A helical protein surface that mixes tyrosines and aliphatic side chains with amides and charges poses a chemical problem: a binder must cover the nonpolar parts while replacing the hydrogen bonds that polar groups make with water. Here that surface belongs to a YlbF family regulator from an Oscillospiraceae bacterium, and the binder is a nanobody. All structures and outcomes come from a prediction model rather than measurement, so real binding may differ.

Target sequence: MAELLTLEMKALVGELGELVKADPRNEAIRQAIDDYERSDELNALVAEYNAQQNALADLYATAGDKTPDEDVAKALQERIDLLYDTITSHPVYAAYMDAKKAFDSLTNGIIAELQYVITGERSCGHDCASCAGCH

Starting nanobody: QVQLVESGGALVQPGGSLRLSCAASGFSISGADVRWYRQAPGKEREWVAGMDGYSGVTSYEDSVKGRFTISRDDARNTVYLQMNSLKPEDTAVYYCNVGDILQYWGQGTQVTVSS

Predicted starting complex, target first:
């Protein structure tokens, strides 16, 4: 049970976990996921979007080295673009993306701080969430 | 316009290596699950490798384990597939797929392994 972590390491990780669970950013992402799952309108839009993406991918896959039917590909892409704009403008989707960004920044920041404590160095100077909390 | 664009497919000899890239534009790959699929002539598209968006845990189809490595660079908004010890049966069009809620597909890049 404690083969990977010592008892003391596990206790400290548990305390950190409780702080994250109590953080407003955790509550926000949990609420946003729940709101997304309950939105029939958004789920129907997302389902169609993903179906159209799969259809476009299948069109190209079936064509192989040949050119796929250009009118069909264009129609699929136009519908995909419209659905994308509709979904990304939807308030429930926007709230989810904002909450996810905030929560991911928190967890990435925790990982970056641990790495800094261990090495004394930060990987700063470029724009990435996985790299010392950059965005 | 949102896009995924694969590149890096080529003709290589058996035992060779290739690195495939999949560049996203118009959206961020941060936190999203990333996957590679392939489709050989006359076969159905099959999953090859995946990486979980949160944990970063990777998984691989049995025939590519130890030879292929999926990775990501969120700062460059790009997904990679490093392919080593390539075999003729790896010949296929390779597709990247990114998403959690919204799924994105690329148009594919051809990999051919032949003497």
């Amino acid at each position: 049970m404690a083969e990977l972590l010592t008892l003391e390491m596990k206790a400290l990780v548990g305390e950190l976990g409780e702080l994250v669970k109590a953080d407003p950013r955790n509550e926000a992402i949990r609420q946003a996921i729940d709101d997304y799952e309950r939105s029939d309108e958004l789920n129907a839009l997302v389902a169609e979007y993903n179906a159209q993406q799969n259809a476009l991918a299948d069109l190209y896959a079936t064509a192989g080295d040949k050119t796929p039917d250009e009118d069909v590909a264009k129609a699929l892409q136009e519908r995909i673009d419209l659905l994308y704009d509709t979904i990304t403008s939807h308030p429930v989707y926007a709230a989810y993306m904002d909450a996810k960004k905030a929560f991911d920044s928190l967890t990435n920041g925790i990982i970056a701080e641990l790495q800094y404590v261990i090495t004394g160095e930060r990987s700063c100077g470029h724009d990435c969430a996985s790299c010392a909390g950059c965005h | 316009q949102v896009q995924l664009v694969e590149s890096g497919g080529a003709l290589v000899q058996p035992g060779g290596s290739l690195r495939l890239s999949c560049a996203a534009s118009g959206f961020s790959i941060s936190g999203a699950d990333v996957r590679w699929y392939r489709q050989a002539p006359g076969k159905e598209r099959e999953w090859v490798a995946g990486m979980d968006g949160y944990s970063g845990v990777t998984s691989y189809e049995d025939s590519v384990k130890g030879r292929f490595t999926i990775s990501r660079d969120d700062a460059r908004n790009t997904v990679y597939l490093q392919m080593n010890s390539l075999k003729p049966e790896d010949t296929a069009v390779y597709y990247c797929n990114v998403g959690d809620i919204l799924q994105y597909w690329g148009q594919g890049t051809q990999v051919t392994v032949s003497s």

Numbering is sequential along each chain, not by an antibody scheme. At the start, the binder's CDR3 loop lies against the target's helices, with I101 and L102 among tyrosines and aliphatic residues. In the binder's framework, R45 pairs with target D58, and W105 rests on target Q53 and A57.

We begin with Y to M at position 104 of the binder, where the CDR3 tyrosine packs against target Y49 and Y84. The mutation is expected to enhance affinity and is kept. Methionine touches the same rings, while binder Q103 loses its packing against target N50. A flexible side chain may fit more easily here, but the contacts do not explain the gain.

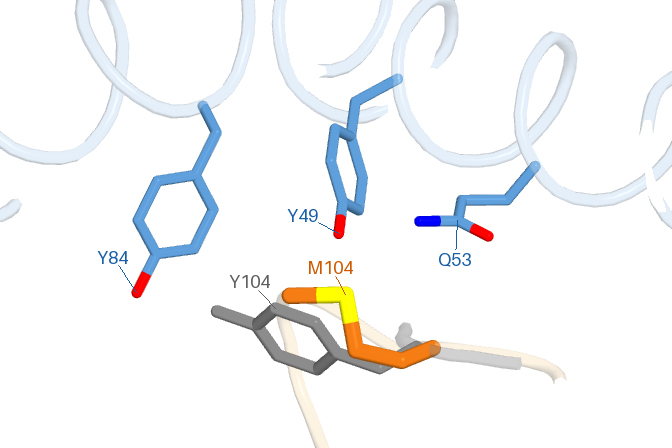
Y to M at binder position 104 beside target Y49, Q53 and Y84, with the old side chain gray, the new one orange and target residues blue. In every panel, a dashed line is a polar contact in that particular model; the description keeps to bonds found in a majority of the models.

The next mutant combines D to S at position 33, G to K at 99 and M back to Y at 104. Of the old residues, only the methionine has steady contacts, with target Y49 and Y84. The modelled interface improves, and all three mutations are carried forward. The pose shifts: binder S30 gains hydrogen bonds to target K100 and D104, while binder V2 loses those it had to target Q77 and D81. S33 makes no steady contact, K99 grazes target N50, and the restored tyrosine only brushes its old partners. The repositioning may be what helps, though no single mutation can be credited.

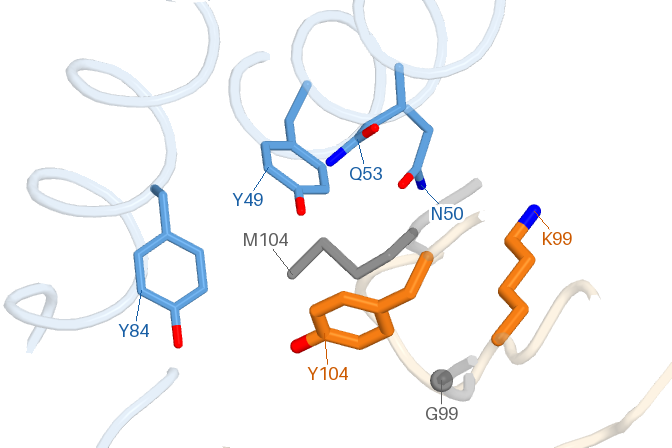
M to Y at 104 and G to K at 99, with target Y49, N50, Q53 and Y84.

Now take A to S at position 32 with I to V at 101. The alanine has no steady contact; the isoleucine packs on target Y36, V46, Y93 and Y96, and its backbone bonds to N50. The pair is predicted to be beneficial and joins the best design so far. Valine keeps these contacts, and serine lightly touches target K100. So small a difference leaves the cause unclear.

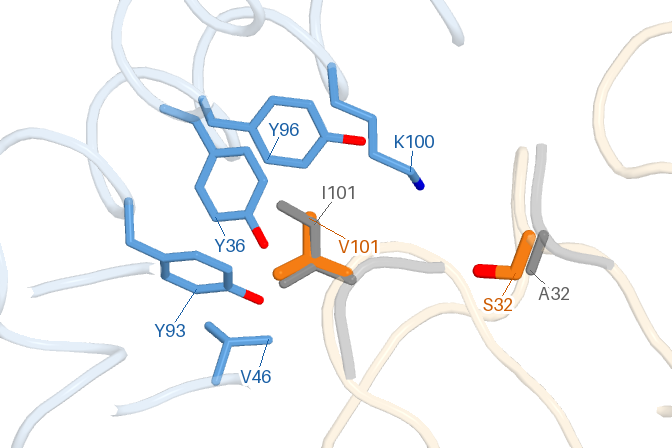
I to V at 101 and A to S at 32, with target Y36, V46, Y93, Y96 and K100.

S to N at position 30 changes a CDR1 residue that hydrogen-bonds to target D104 and, through a backbone bond, to K100. The mutation is predicted to be neutral, so serine stays. Asparagine reproduces the contacts, suggesting that either small polar side chain serves.

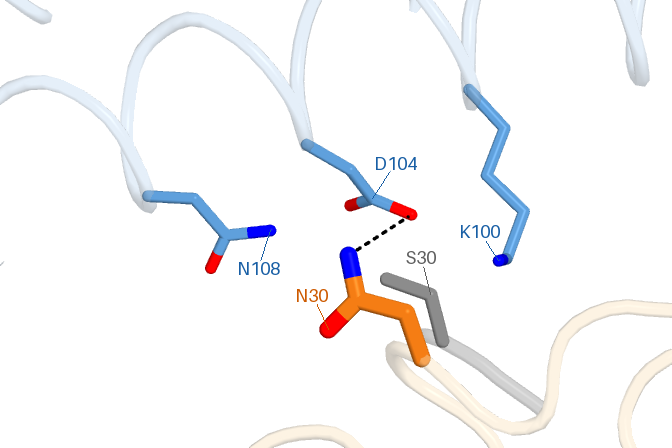
S to N at 30, with target K100, D104 and N108.

L to Y at position 102 replaces a leucine nestled among target V46, Y49, Y84, I87 and Y93. This is predicted to weaken binding greatly, and leucine is retained. The model cannot place the mutant with confidence. A rigid ring tipped with a hydroxyl probably fits badly in this largely nonpolar pocket.

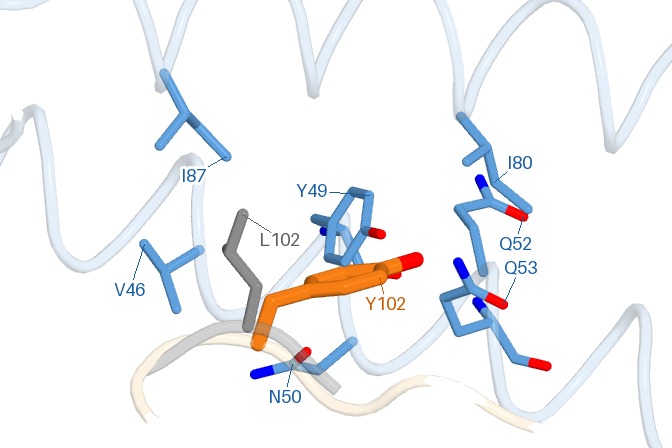
L to Y at 102, overlaid on the earlier pose, with target V46, Y49, Y84's neighbour I87, and N50.

Another mutant pairs S to N at position 30 with L to P at 102, altering both the link to target K100 and D104 and the pocket residue. The modelled interface deteriorates sharply, and the mutant is dropped. The binder sits differently, with N30 lacking steady contacts and P102 just grazing target I111. Since N30 alone is neutral, proline is the likely cause: it is shorter than leucine and constrains the backbone.

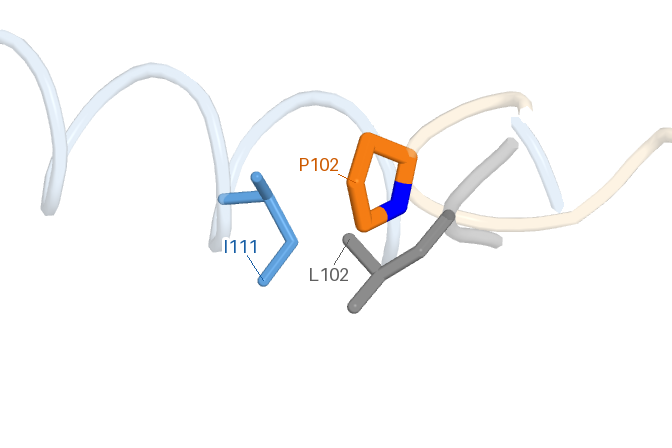
L to P at 102 near target I111, with the old binder overlaid on the new pose.

Consider D to G at position 100, L to T at 102 and Y to P at 104. The aspartate hydrogen-bonds to target Y96 and packs on K100, the leucine fills its pocket, and the tyrosine brushes target Y49, Q53 and Y84. Together they are expected to reduce affinity greatly and are not kept. No reliable pose emerges. Lost packing and altered loop flexibility could both contribute.

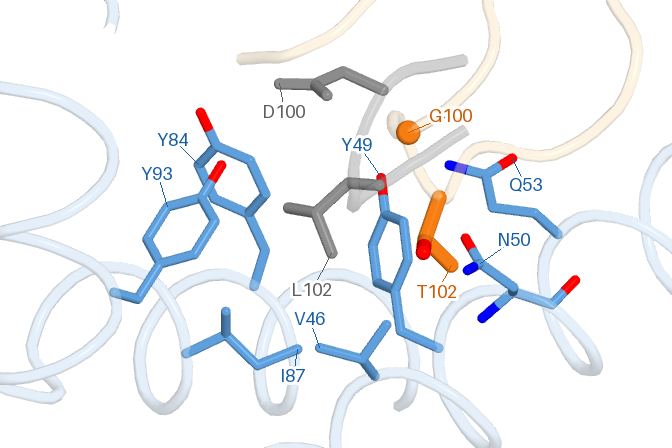
L to T at 102 and D to G at 100, overlaid on the earlier pose, with target V46, Y49, I87 and Y93.

S to R at position 30 and L to N at 102 again replace the serine beside target D104 and the leucine beside target I87. The prediction is strongly deleterious, so neither is adopted. The binder's placement becomes uncertain. Asparagine is near leucine in size, but burying its amide plausibly costs hydrogen bonds to water; the arginine's role is unresolved.

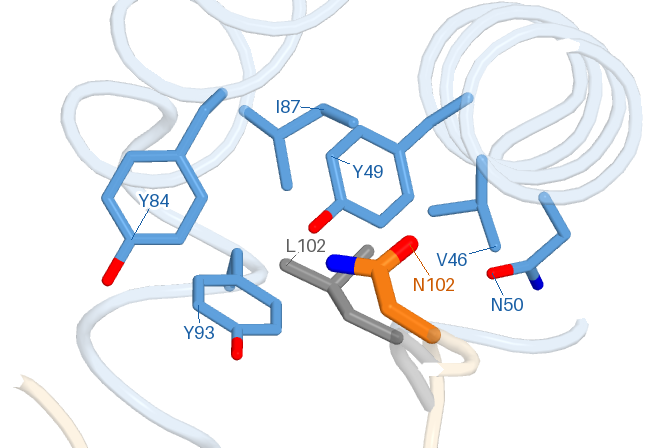
L to N at 102, overlaid on the earlier pose, with target V46, Y49, Y84, I87 and Y93.

With D to T at position 100 and L to F at 102, the residues exchanged are those contacting target Y96 and the pocket. Predicted binding weakens greatly, and the mutant is set aside. In a different pose, T100 has no steady partner and F102 packs on target I111. Nonpolar character alone may not suffice at 102, although the threonine confounds the comparison.

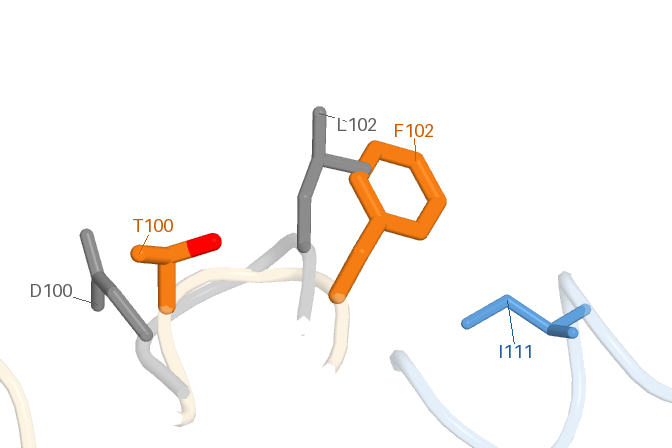
L to F at 102 and D to T at 100 near target I111, with the old binder overlaid on the new pose.

Next come S to L at position 30, Y to W at 54 and L to Q at 102. The serine and the CDR2 tyrosine both hydrogen-bond to target D104, and the leucine occupies the pocket. This combination is predicted to be highly deleterious and is discarded. The model settles on no dependable pose. An amide in the pocket is again suspect, as is disturbing the partners of D104.

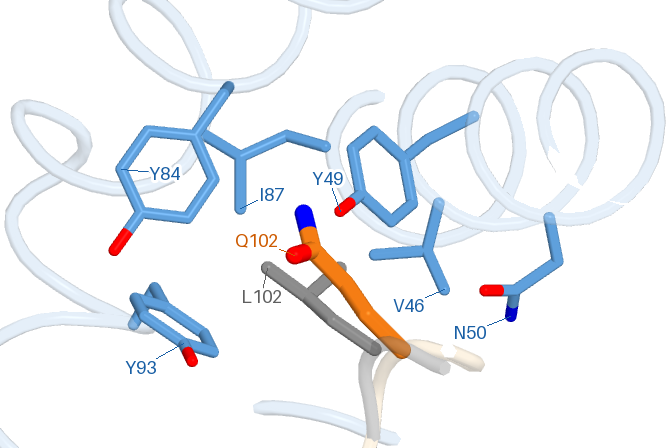
L to Q at 102, overlaid on the earlier pose, with target V46, Y49, Y84, I87 and Y93.

A further mutant carries G to Y at position 31, D to E at 100 and Y to E at 104. The glycine skims target K100 and D104, the aspartate bonds to Y96, and the tyrosine lightly meets Y49, Q53 and Y84. Expected affinity falls steeply, leaving the best design so far unchanged. Binder E100 keeps the Y96 bond and adds a salt bridge to target K100, binder E104 bonds to target Y49, and Y31 grazes target N108. However, the backbone bonds from binder S30 to target K100 and binder Q103 to target Y49 disappear. Bulk at 31 or charge at 104 may cost more than the new polar contacts repay.

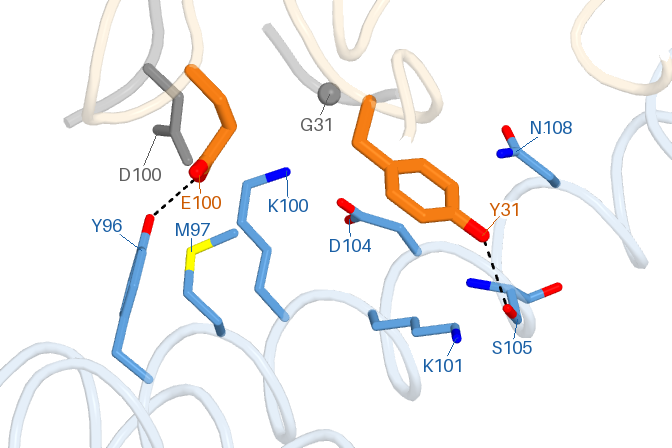
D to E at 100 and G to Y at 31, with target Y96, K100, D104 and N108.

We turn to S to K at position 30, Y to R at 54 and V to W at 101. The serine and tyrosine bond to target D104, and the valine packs on Y36, V46, Y93 and Y96. These mutations are predicted to strengthen binding and are carried forward. Tryptophan gives up target V46 but reaches A32 and I33, keeping the tyrosines and the backbone bond to N50. K30 retains the backbone bond to target K100, packs on D104 and hydrogen-bonds to T107 and N108. R54 has no steady contact, while binder D100 gains a salt bridge to target K100. Broader nonpolar packing and lysine's reach are both plausible contributors.

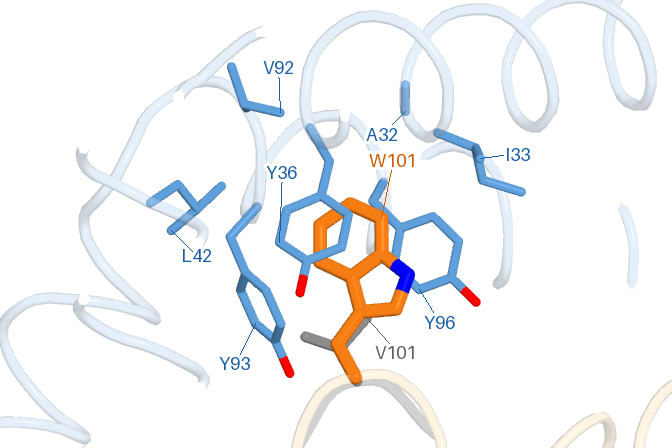
V to W at 101, with target A32, I33, Y36, Y93 and Y96.

S to H at position 32 alters a residue that only brushes target K100. The modelled interface is essentially unchanged, and serine remains. Histidine makes the same glancing contact, as expected at the rim of an interface.

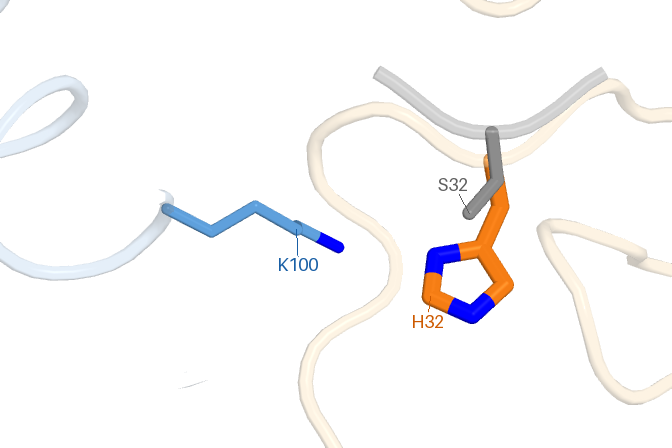
S to H at 32, with target K100.

S to L at position 32 now accompanies D to M at 100, where the aspartate bonds to target Y96 and pairs with the K100 that the serine grazes. The mutant is expected to reduce affinity severely and is not retained. Its pose is uncertain. Methionine cannot replace the carboxylate's interactions, a likely reason, though leucine may share responsibility.

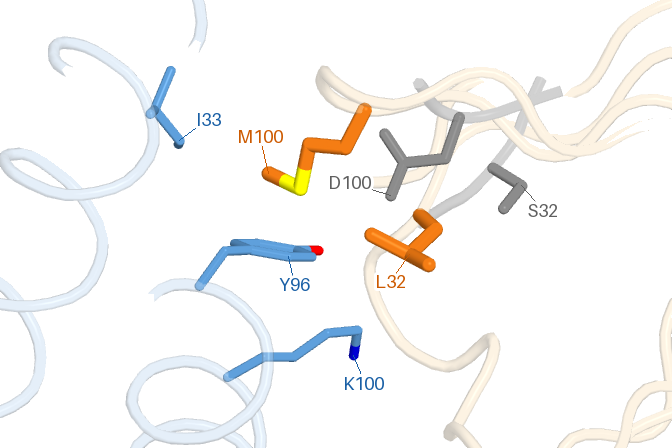
D to M at 100 and S to L at 32, overlaid with target I33, Y96 and K100.

D to S at position 100 and W to L at 101 replace that same aspartate and the tryptophan spanning target A32, I33, Y36, Y93 and Y96. The modelled interface deteriorates greatly, so both mutations are rejected. The pose shifts, neither new residue holds a steady contact, and binder K30 loses its contacts with target K100, D104 and T107. Because isoleucine and valine both pack at 101 in earlier designs, the missing carboxylate may matter more than the smaller side chain, but the two are not separated.

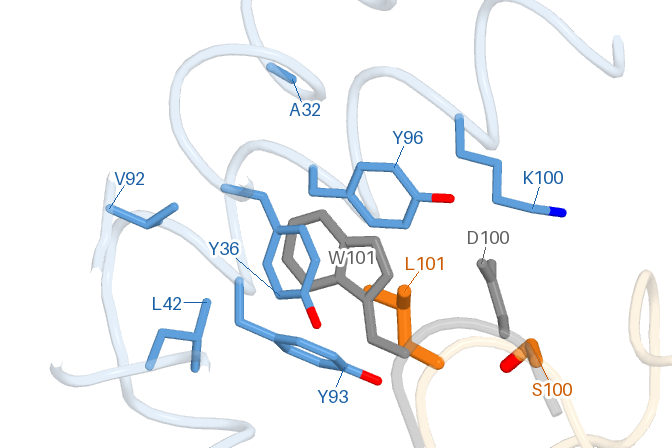
W to L at 101 and D to S at 100, with target A32, Y36, Y93, Y96 and K100.

The best design overall is the one that introduces K30, R54 and W101, also carrying S32, S33 and K99. It is predicted to bind far better than the start, with a confidently modelled interface.

Final nanobody: QVQLVESGGALVQPGGSLRLSCAASGFSIKGSSVRWYRQAPGKEREWVAGMDGRSGVTSYEDSVKGRFTISRDDARNTVYLQMNSLKPEDTAVYYCNVKDWLQYWGQGTQVTVSS

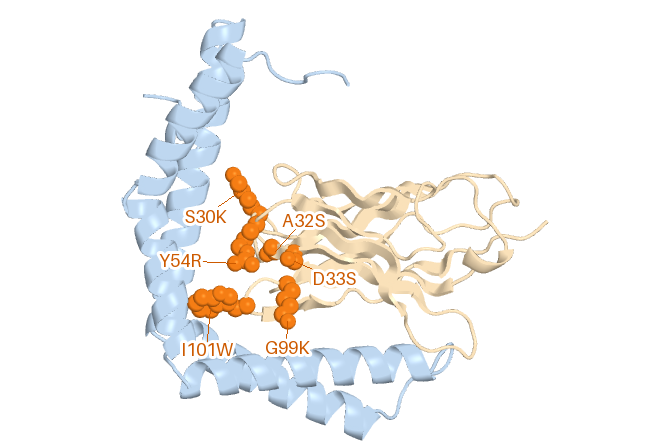
The final complex, with the target pale blue, the binder pale orange and side chains that differ from the start as orange spheres.

For this target, the predictions favor a nonpolar CDR3 core with polar contacts around it. Binder position 102 is best served by leucine, packed among target V46, Y49, Y84, I87 and Y93. Position 101 takes a hydrophobic side chain, with room for tryptophan to reach target A32 and I33. Aspartate is favored at 100, facing target Y96 and K100, although it is never changed alone. Position 30 suits a polar residue near target D104, with lysine extending to T107 and N108. Binder Q103 and W105 hydrogen-bond to target N54, and R45 pairs with target D58, but none of the three is varied. The predictions argue against aromatic, polar or proline replacements at 102, against giving up the aspartate at 100, and against adding polar contacts at the expense of backbone hydrogen bonds.